The target, a putative transcriptional regulator from Pseudomonadota, has this sequence: MSKPSVPWCSVSATVDVISGKWKPTILYYLKDQPRRFNELRRLTPYITQRMLTLQLRALENDGIISRTVLGQVPPSVEYAITDRGLTLAPLLDQMGDWGEAYVRRSEEGAAREDATAPTSTAGSAAPRS

The starting design is a 63-residue minibinder: PSAQDVIFAALTESFIEGNKEMREYAKRNPNGPGAMSPRQLAALDEYIDALERGLREARARQQ

Computed backbone of the complex, before any changes:
């Protein structure tokens, strides 16, 4: 009947859960598939191991991702987004759509630099074409 | 302001902070893992600028 709504105290709690420099990045990599710790490290070389561990632990403690030990020799840990975490997926997709548009446009612009209008720099005035 | 707008703004703000640090890391590590070409750095700059504009506009609508 009524549309889902989130009370303000619930909004504050959600903001607290997702606030963290690397949390959106981690969630973006986990929204479509589980990943092992070392895979996350290779995908995010700009994040120190300590910071990655802390951010993953925070997300796990809040029930947004799950952690599964797959083996002990060699040690192997896998992270996956939970059903609760997947409720953020539409917002993560919206952020990704912004990035995809800019990356694709920049690559296409460089490839077609000689074929485009000689003085136009459309990217400086608008976020997408 | 809608709850979704507030949550989106918080996600975007966190994402901007991370992408700025990634940019600085790439500048300091031009030949290592995560290295970026000048074109990739320019694209990242444009992306960060777009995210910042979108965040500012969303917050302005919430007043």
């Amino acid at each position: 009947m009524s549309k889902p709504s989130v009370p303000w105290c619930s909004v504050s709690a959600t903001v607290d859960v997702i606030s963290g420099k690397w949390k959106p990045t981690i969630l973006y990599y986990l929204k479509d598939q589980p990943r092992r710790f070392n895979e996350l490290r290779r995908l995010t070389p700009y994040i120190t191991q300590r910071m990655l561990t802390l951010q993953l632990r925070a997300l796990e403690n809040d029930g947004i991702i799950s952690r599964t030990v797959l083996g002990q020799v060699p040690p192997s840990v896998e992270y996956a987004i939970t059903d609760r975490g997947l409720t953020l997926a539409p917002l993560l997709d919206q952020m990704g759509d912004w990035g995809e548009a800019y990356v694709r446009r920049s690559e296409e612009g460089a490839a077609r630099e000689d074929a485009t209008a000689p003085t136009s720099t459309a990217g400086s005035a608008a976020p997408r074409s | 302001p809608s709850a979704q707008d507030v949550i989106f703004a918080a996600l975007t703000e966190s994402f901007i902070e991370g992408n700025k640090e990634m940019r600085e890391y790439a500048k300091r590590n031009p030949n290592g893992p995560g290295a970026m070409s000048p074109r990739q750095l320019a694209a990242l700059d444009e992306y960060i600028d777009a995210l910042e504009r979108g965040l500012r506009e969303a917050r302005a609508r919430q007043q």

The site is mostly helical. The binder's first helix lies across a largely nonpolar surface that includes target V11, V15, I18, P24, L91 and M95, and reaches target K21 and Y46 in the loops. Its second helix faces the target stretch from M95 to Y102. All structures and binding effects described here come from computation rather than measurement. Each trial is compared with the working design, the best one so far, and every mutation is in the binder.

Problem 1. What does Y47→F, which removes a hydroxyl from the second helix, do to the starting design?

Solution. Predicted binding is weaker. Binder Y47 hydrogen-bonds to the backbone of target M95 and rests against target G99 and Y102. The variant cannot be placed with confidence, which suggests that the ring alone is not enough. The mutation is dropped.

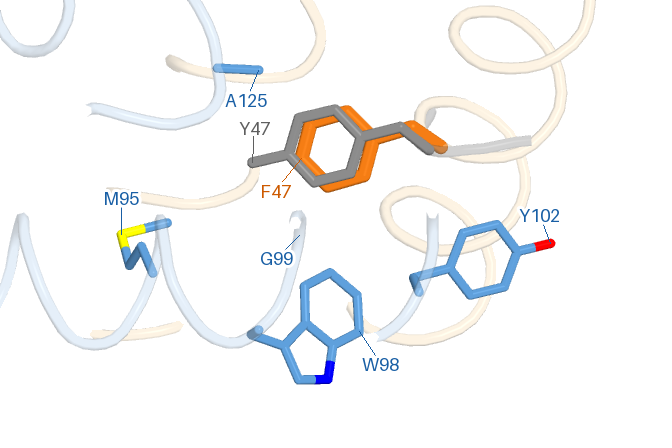
Y47→F near target M95, G99 and Y102, with the old side chain in gray, the new one in orange and target residues in blue. These views use one predicted model apiece and draw its polar contacts as dashes; a bond that most other predictions lack is treated as absent in the text.

Problem 2. In the first helix, E21→D keeps the negative charge on a shorter side chain. How does it fare?

Solution. The mutation is predicted to diminish binding. Binder E21 forms a salt bridge with target K21 and touches target W22. With aspartate the binding geometry becomes uncertain, perhaps because the charge no longer reaches the lysine as easily. E21 stays.

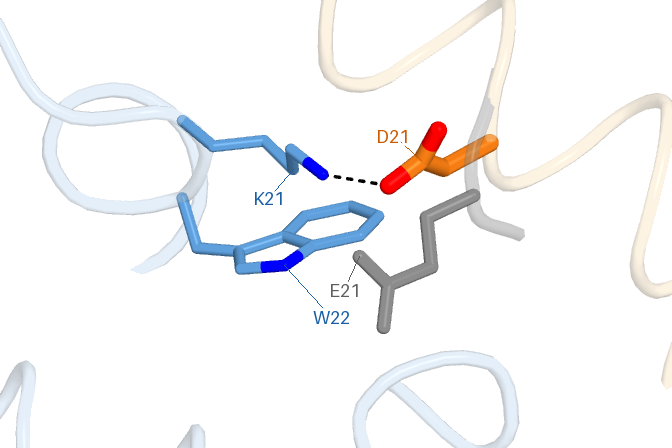
E21→D beside target K21 and W22.

Problem 3. What follows when A43→F puts an aromatic ring on the second helix?

Solution. Predicted binding is stronger. The alanine has no consistent contact with the target, whereas phenylalanine reaches target V103, A117 and P118. Binder L11 also picks up target L92. The ring probably helps by covering nonpolar surface beyond alanine's reach, and F43 joins the working design.

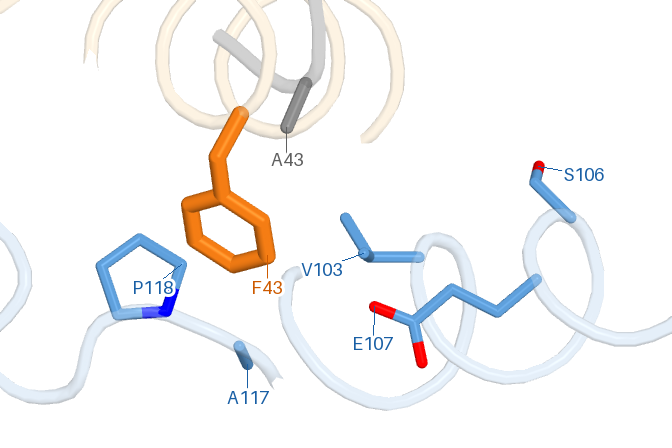
A43→F with target V103, A117 and P118.

Problem 4. G18→D adds an acidic side chain to the first helix. What is the effect?

Solution. Predicted binding is greatly reduced. Binder G18 only grazes target K21 and W22, and the variant has no reliable placement. An acid near a lysine may look attractive, but there is probably too little room for it here. G18 is kept.

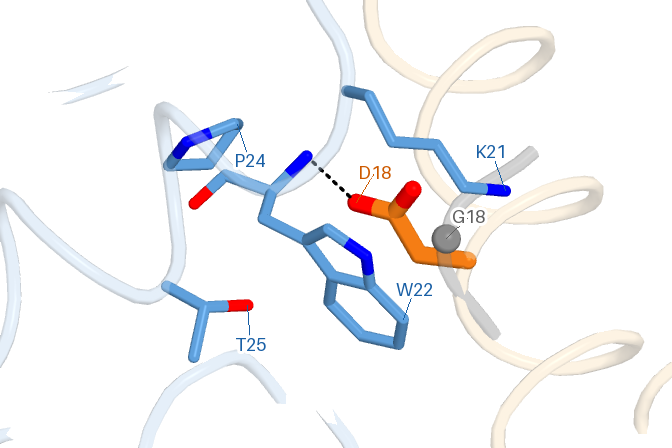
G18→D near target K21, W22, P24 and T25.

Problem 5. How does S14→N, an exchange of polar residues in the first helix, affect the design?

Solution. Predicted binding is much weaker. Binder S14 hydrogen-bonds to the backbone of target G20 and sits against target P24. Asparagine can also form hydrogen bonds, but its larger amide may not fit so close to the target's backbone, and no dependable complex emerges. Serine remains.

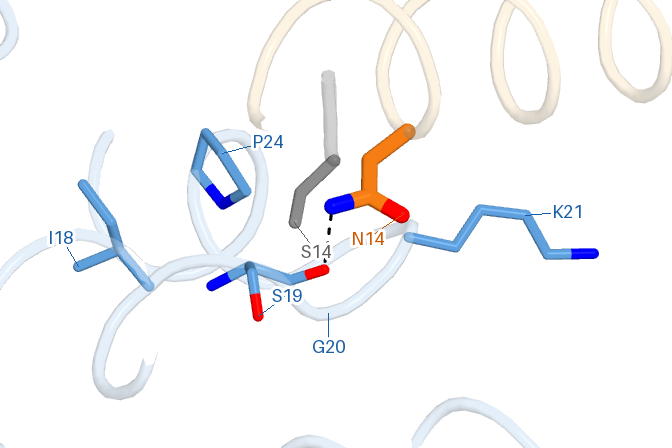
S14→N among target I18, G20, K21 and P24.

Problem 6. What does Y47→F do now that the working design carries F43?

Solution. Predicted binding is again reduced, and the variant's position on the target is unclear. In this background binder Y47 contacts target G99 and A125 without the hydrogen bond to M95, so that bond cannot be the whole explanation. The hydroxyl seems to matter in a way these contacts do not reveal. Y47 stays.

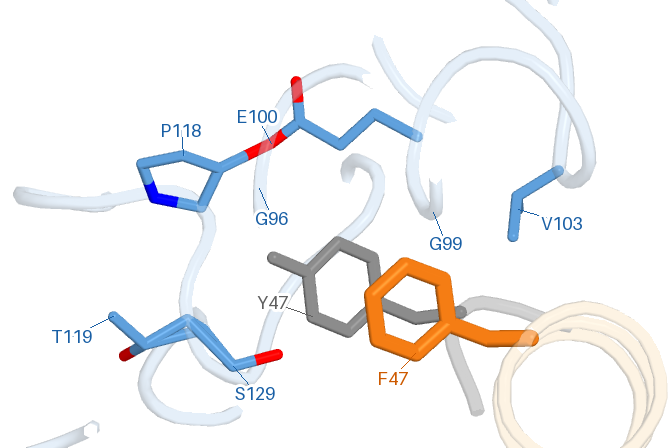
Y47→F near target G96, G99, E100 and V103.

Problem 7. G54→A adds a methyl group to the second helix. What happens?

Solution. This is predicted to diminish binding sharply. Binder G54 just brushes target W98, and the alanine variant finds no convincing fit. Alanine usually suits a helix better than glycine does, but here even a methyl may crowd the tryptophan. The working design keeps G54.

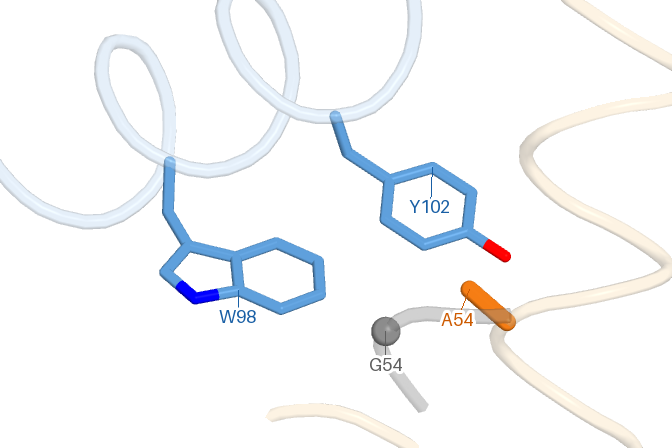
G54→A beside target W98 and Y102.

Problem 8. What comes of F15→M, which trades a ring in the first helix for a flexible nonpolar chain?

Solution. Predicted binding is far weaker. Binder F15 lies against target P24, M95 and S124, bridging separate parts of the target chain. Methionine leaves the complex poorly defined, probably because it lacks the ring's broad, rigid surface. F15 is retained.

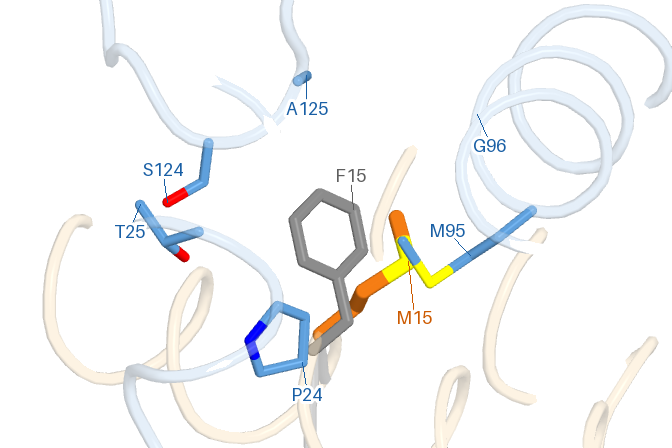
F15→M overlaid on the earlier design's pose, with target P24, T25, M95 and S124.

Problem 9. Near the start of the first helix, V6→I adds one carbon. How does it compare?

Solution. Predicted binding is essentially unchanged. Binder V6 touches target W8 and V11, while isoleucine touches only V11. The extra carbon appears to be tolerated without offering anything, so the working design keeps valine.

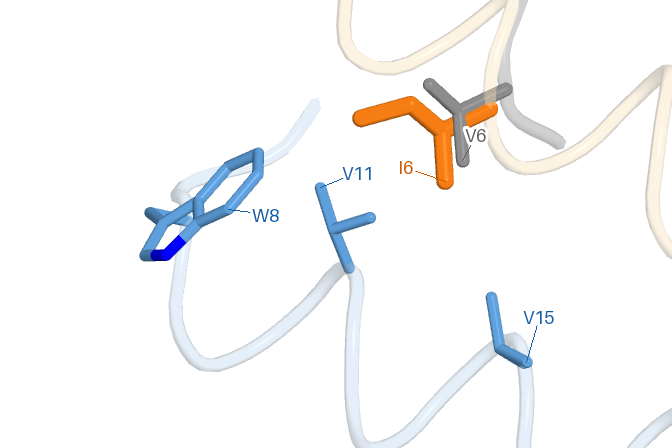
V6→I near target W8, V11 and V15.

Problem 10. What is the result of A50→G, which takes a methyl group off the second helix?

Solution. The mutation is predicted to boost binding greatly. Binder A50 presses on target Y102, while glycine only skims target W98, G99 and Y102. New contacts appear elsewhere: binder T12 meets target M95, binder L51 meets target G99, and binder R53 meets target W98. Removing the methyl probably lets the helices settle closer, so a residue can help by making room for others. G50 is carried forward with F43.

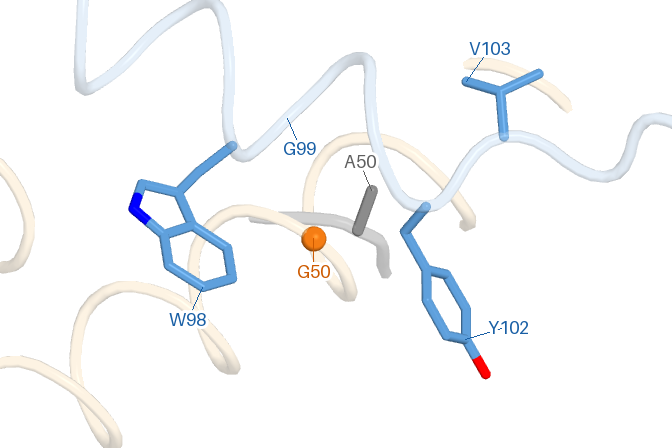
A50→G facing target W98, G99, Y102 and V103.

Problem 11. How does the working design respond to V6→L in the first helix?

Solution. Predicted binding is much weaker. Leucine keeps the contact with target V11 and loses the one with target W8, just as isoleucine did, so the contacts do not explain the difference. The position may prefer the branching next to the backbone that valine and isoleucine share, although the background has also changed between the two trials. V6 stays.

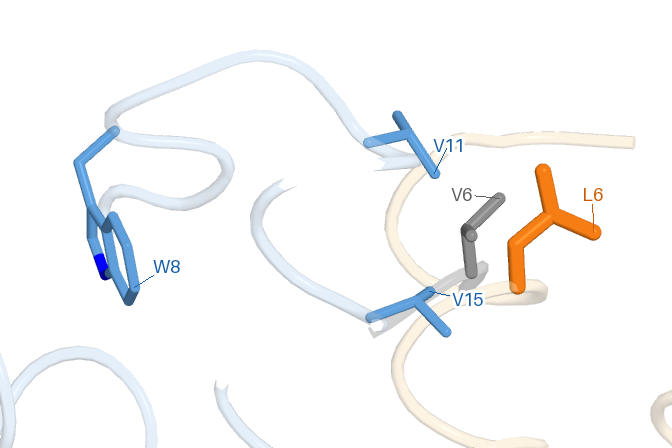
V6→L with target W8, V11 and V15.

Problem 12. F15→V places a compact, branched side chain in the first helix. What does it do?

Solution. Predicted binding is severely reduced. Binder F15 now contacts target P24, T25 and M95, and the valine variant cannot be positioned reliably. Together with the methionine result, this suggests that nonpolar character is insufficient and that the ring's size and shape matter. Phenylalanine remains.

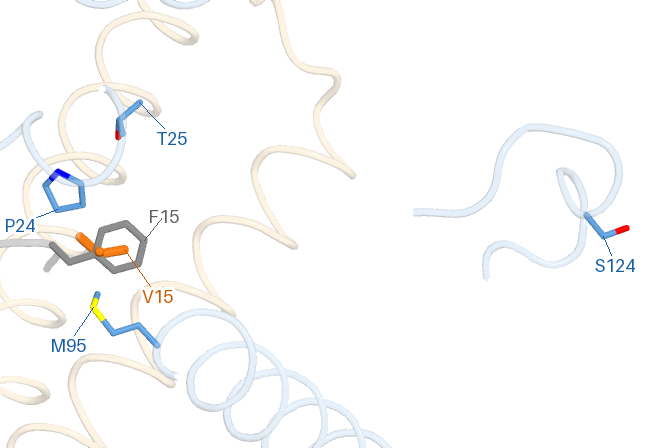
F15→V among target P24, T25, M95 and S124.

Problem 13. What happens when G50→I introduces a large nonpolar side chain into the second helix?

Solution. Isoleucine is predicted to diminish binding heavily. Binder G50 lies lightly against target W98, G99 and Y102, and the variant has no clear way to sit on the target. Since even alanine does worse than glycine, isoleucine probably forces the helices apart. It is not kept.

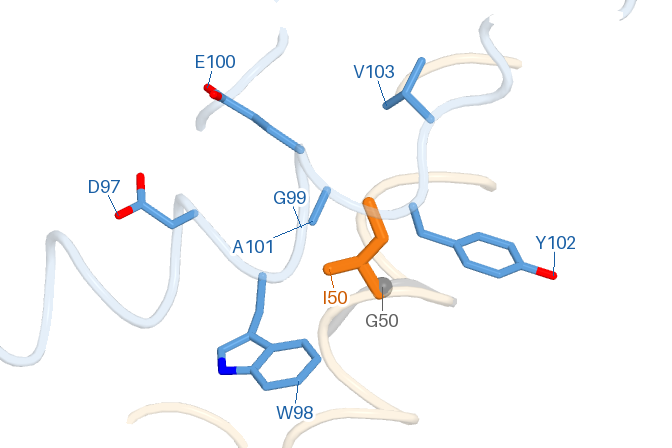
G50→I laid onto the earlier design's pose, near target W98, G99 and Y102.

Problem 14. Valine is one carbon smaller than isoleucine. How does G50→V fare?

Solution. Predicted binding is again far weaker, with no trustworthy model of the complex. Glycine outperforms alanine, valine and isoleucine alike, which points to a lack of space opposite target W98, G99 and Y102. G50 stays.

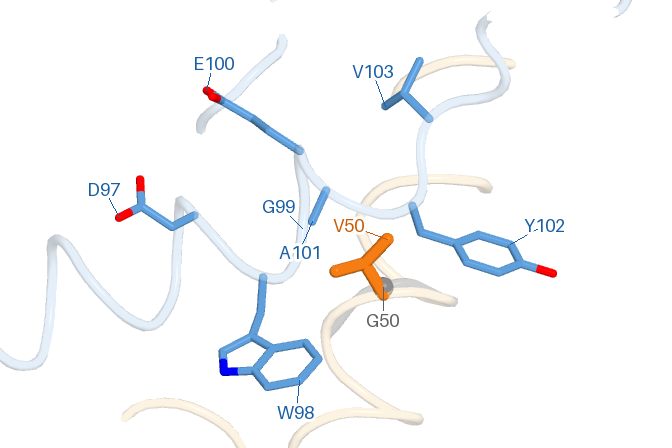
G50→V superposed on the earlier design's pose, with target W98, G99, Y102 and V103.

Problem 15. M22→Q swaps a nonpolar side chain in the first helix for a polar one of similar length. What is the effect?

Solution. Predicted binding is improved. Both residues lie against target Y46, so the contacts do not account for the gain. Glutamine may suit a partly exposed position while still covering the tyrosine. Q22 joins F43 and G50 in the working design.

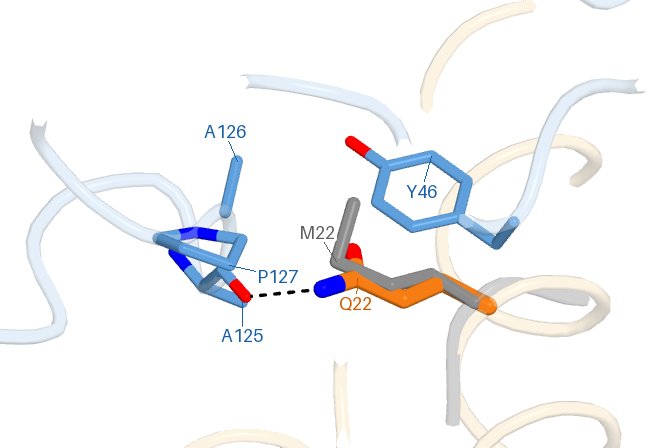
M22→Q beside target Y46, A125, A126 and P127.

Problem 16. What does E57→Q, which replaces an acid in the second helix with its amide, do?

Solution. Predicted binding is much weaker. Binder E57 rests on target W98, and the variant's placement is uncertain. The two side chains are nearly the same shape, so the charge probably matters, although no salt bridge with the target is seen. E57 is kept.

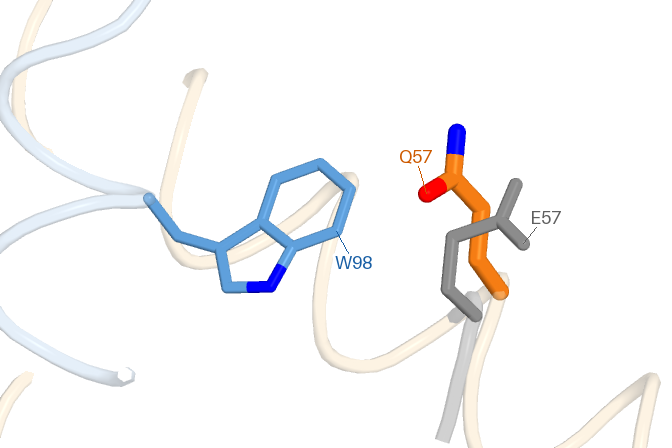
E57→Q laid onto the earlier design's pose, next to target W98.

The best design overall carries M22→Q/A43→F/A50→G. Its predicted binding is much stronger than that of the starting design, and its interface is modelled with confidence. Its sequence is: PSAQDVIFAALTESFIEGNKEQREYAKRNPNGPGAMSPRQLAFLDEYIDGLERGLREARARQQ

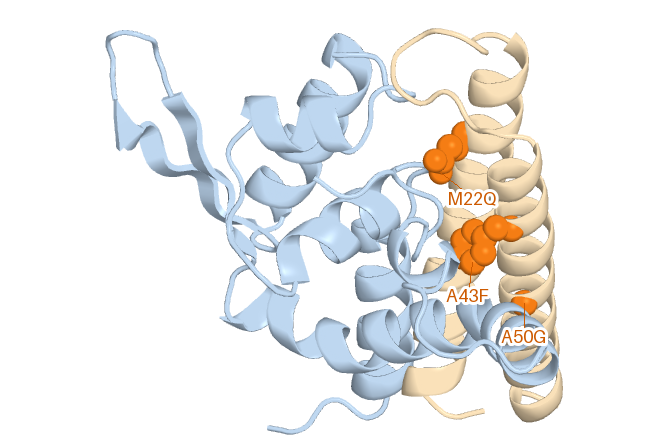
The whole final complex, with the target in pale blue, the binder in pale orange and the side chains that differ from the start as orange spheres.

For this target, the predictions favor a nonpolar face on the binder's first helix. Binder I7, F8 and L11, none of them varied here, cover the surface around target I18, L91 and M95. Position 15 prefers phenylalanine to methionine or valine against target P24, T25 and M95. Position 6 accepts valine or isoleucine near target V11, but leucine is disfavored. On the second helix, the predictions favor phenylalanine at 43 to reach target V103, and tyrosine rather than phenylalanine at 47.

Small residues matter as much as large ones. The models favor serine at binder position 14, beside target P24, and glycine at 18, 50 and 54. Added bulk is best avoided at all of these, especially where the second helix passes target W98, G99 and Y102.

Among the longer polar side chains, the predictions favor glutamate at binder position 21 to reach target K21, glutamine at 22 against target Y46, and glutamate at 57 beside target W98. Shortening the first glutamate or neutralizing the second is predicted to weaken binding, however conservative those mutations look.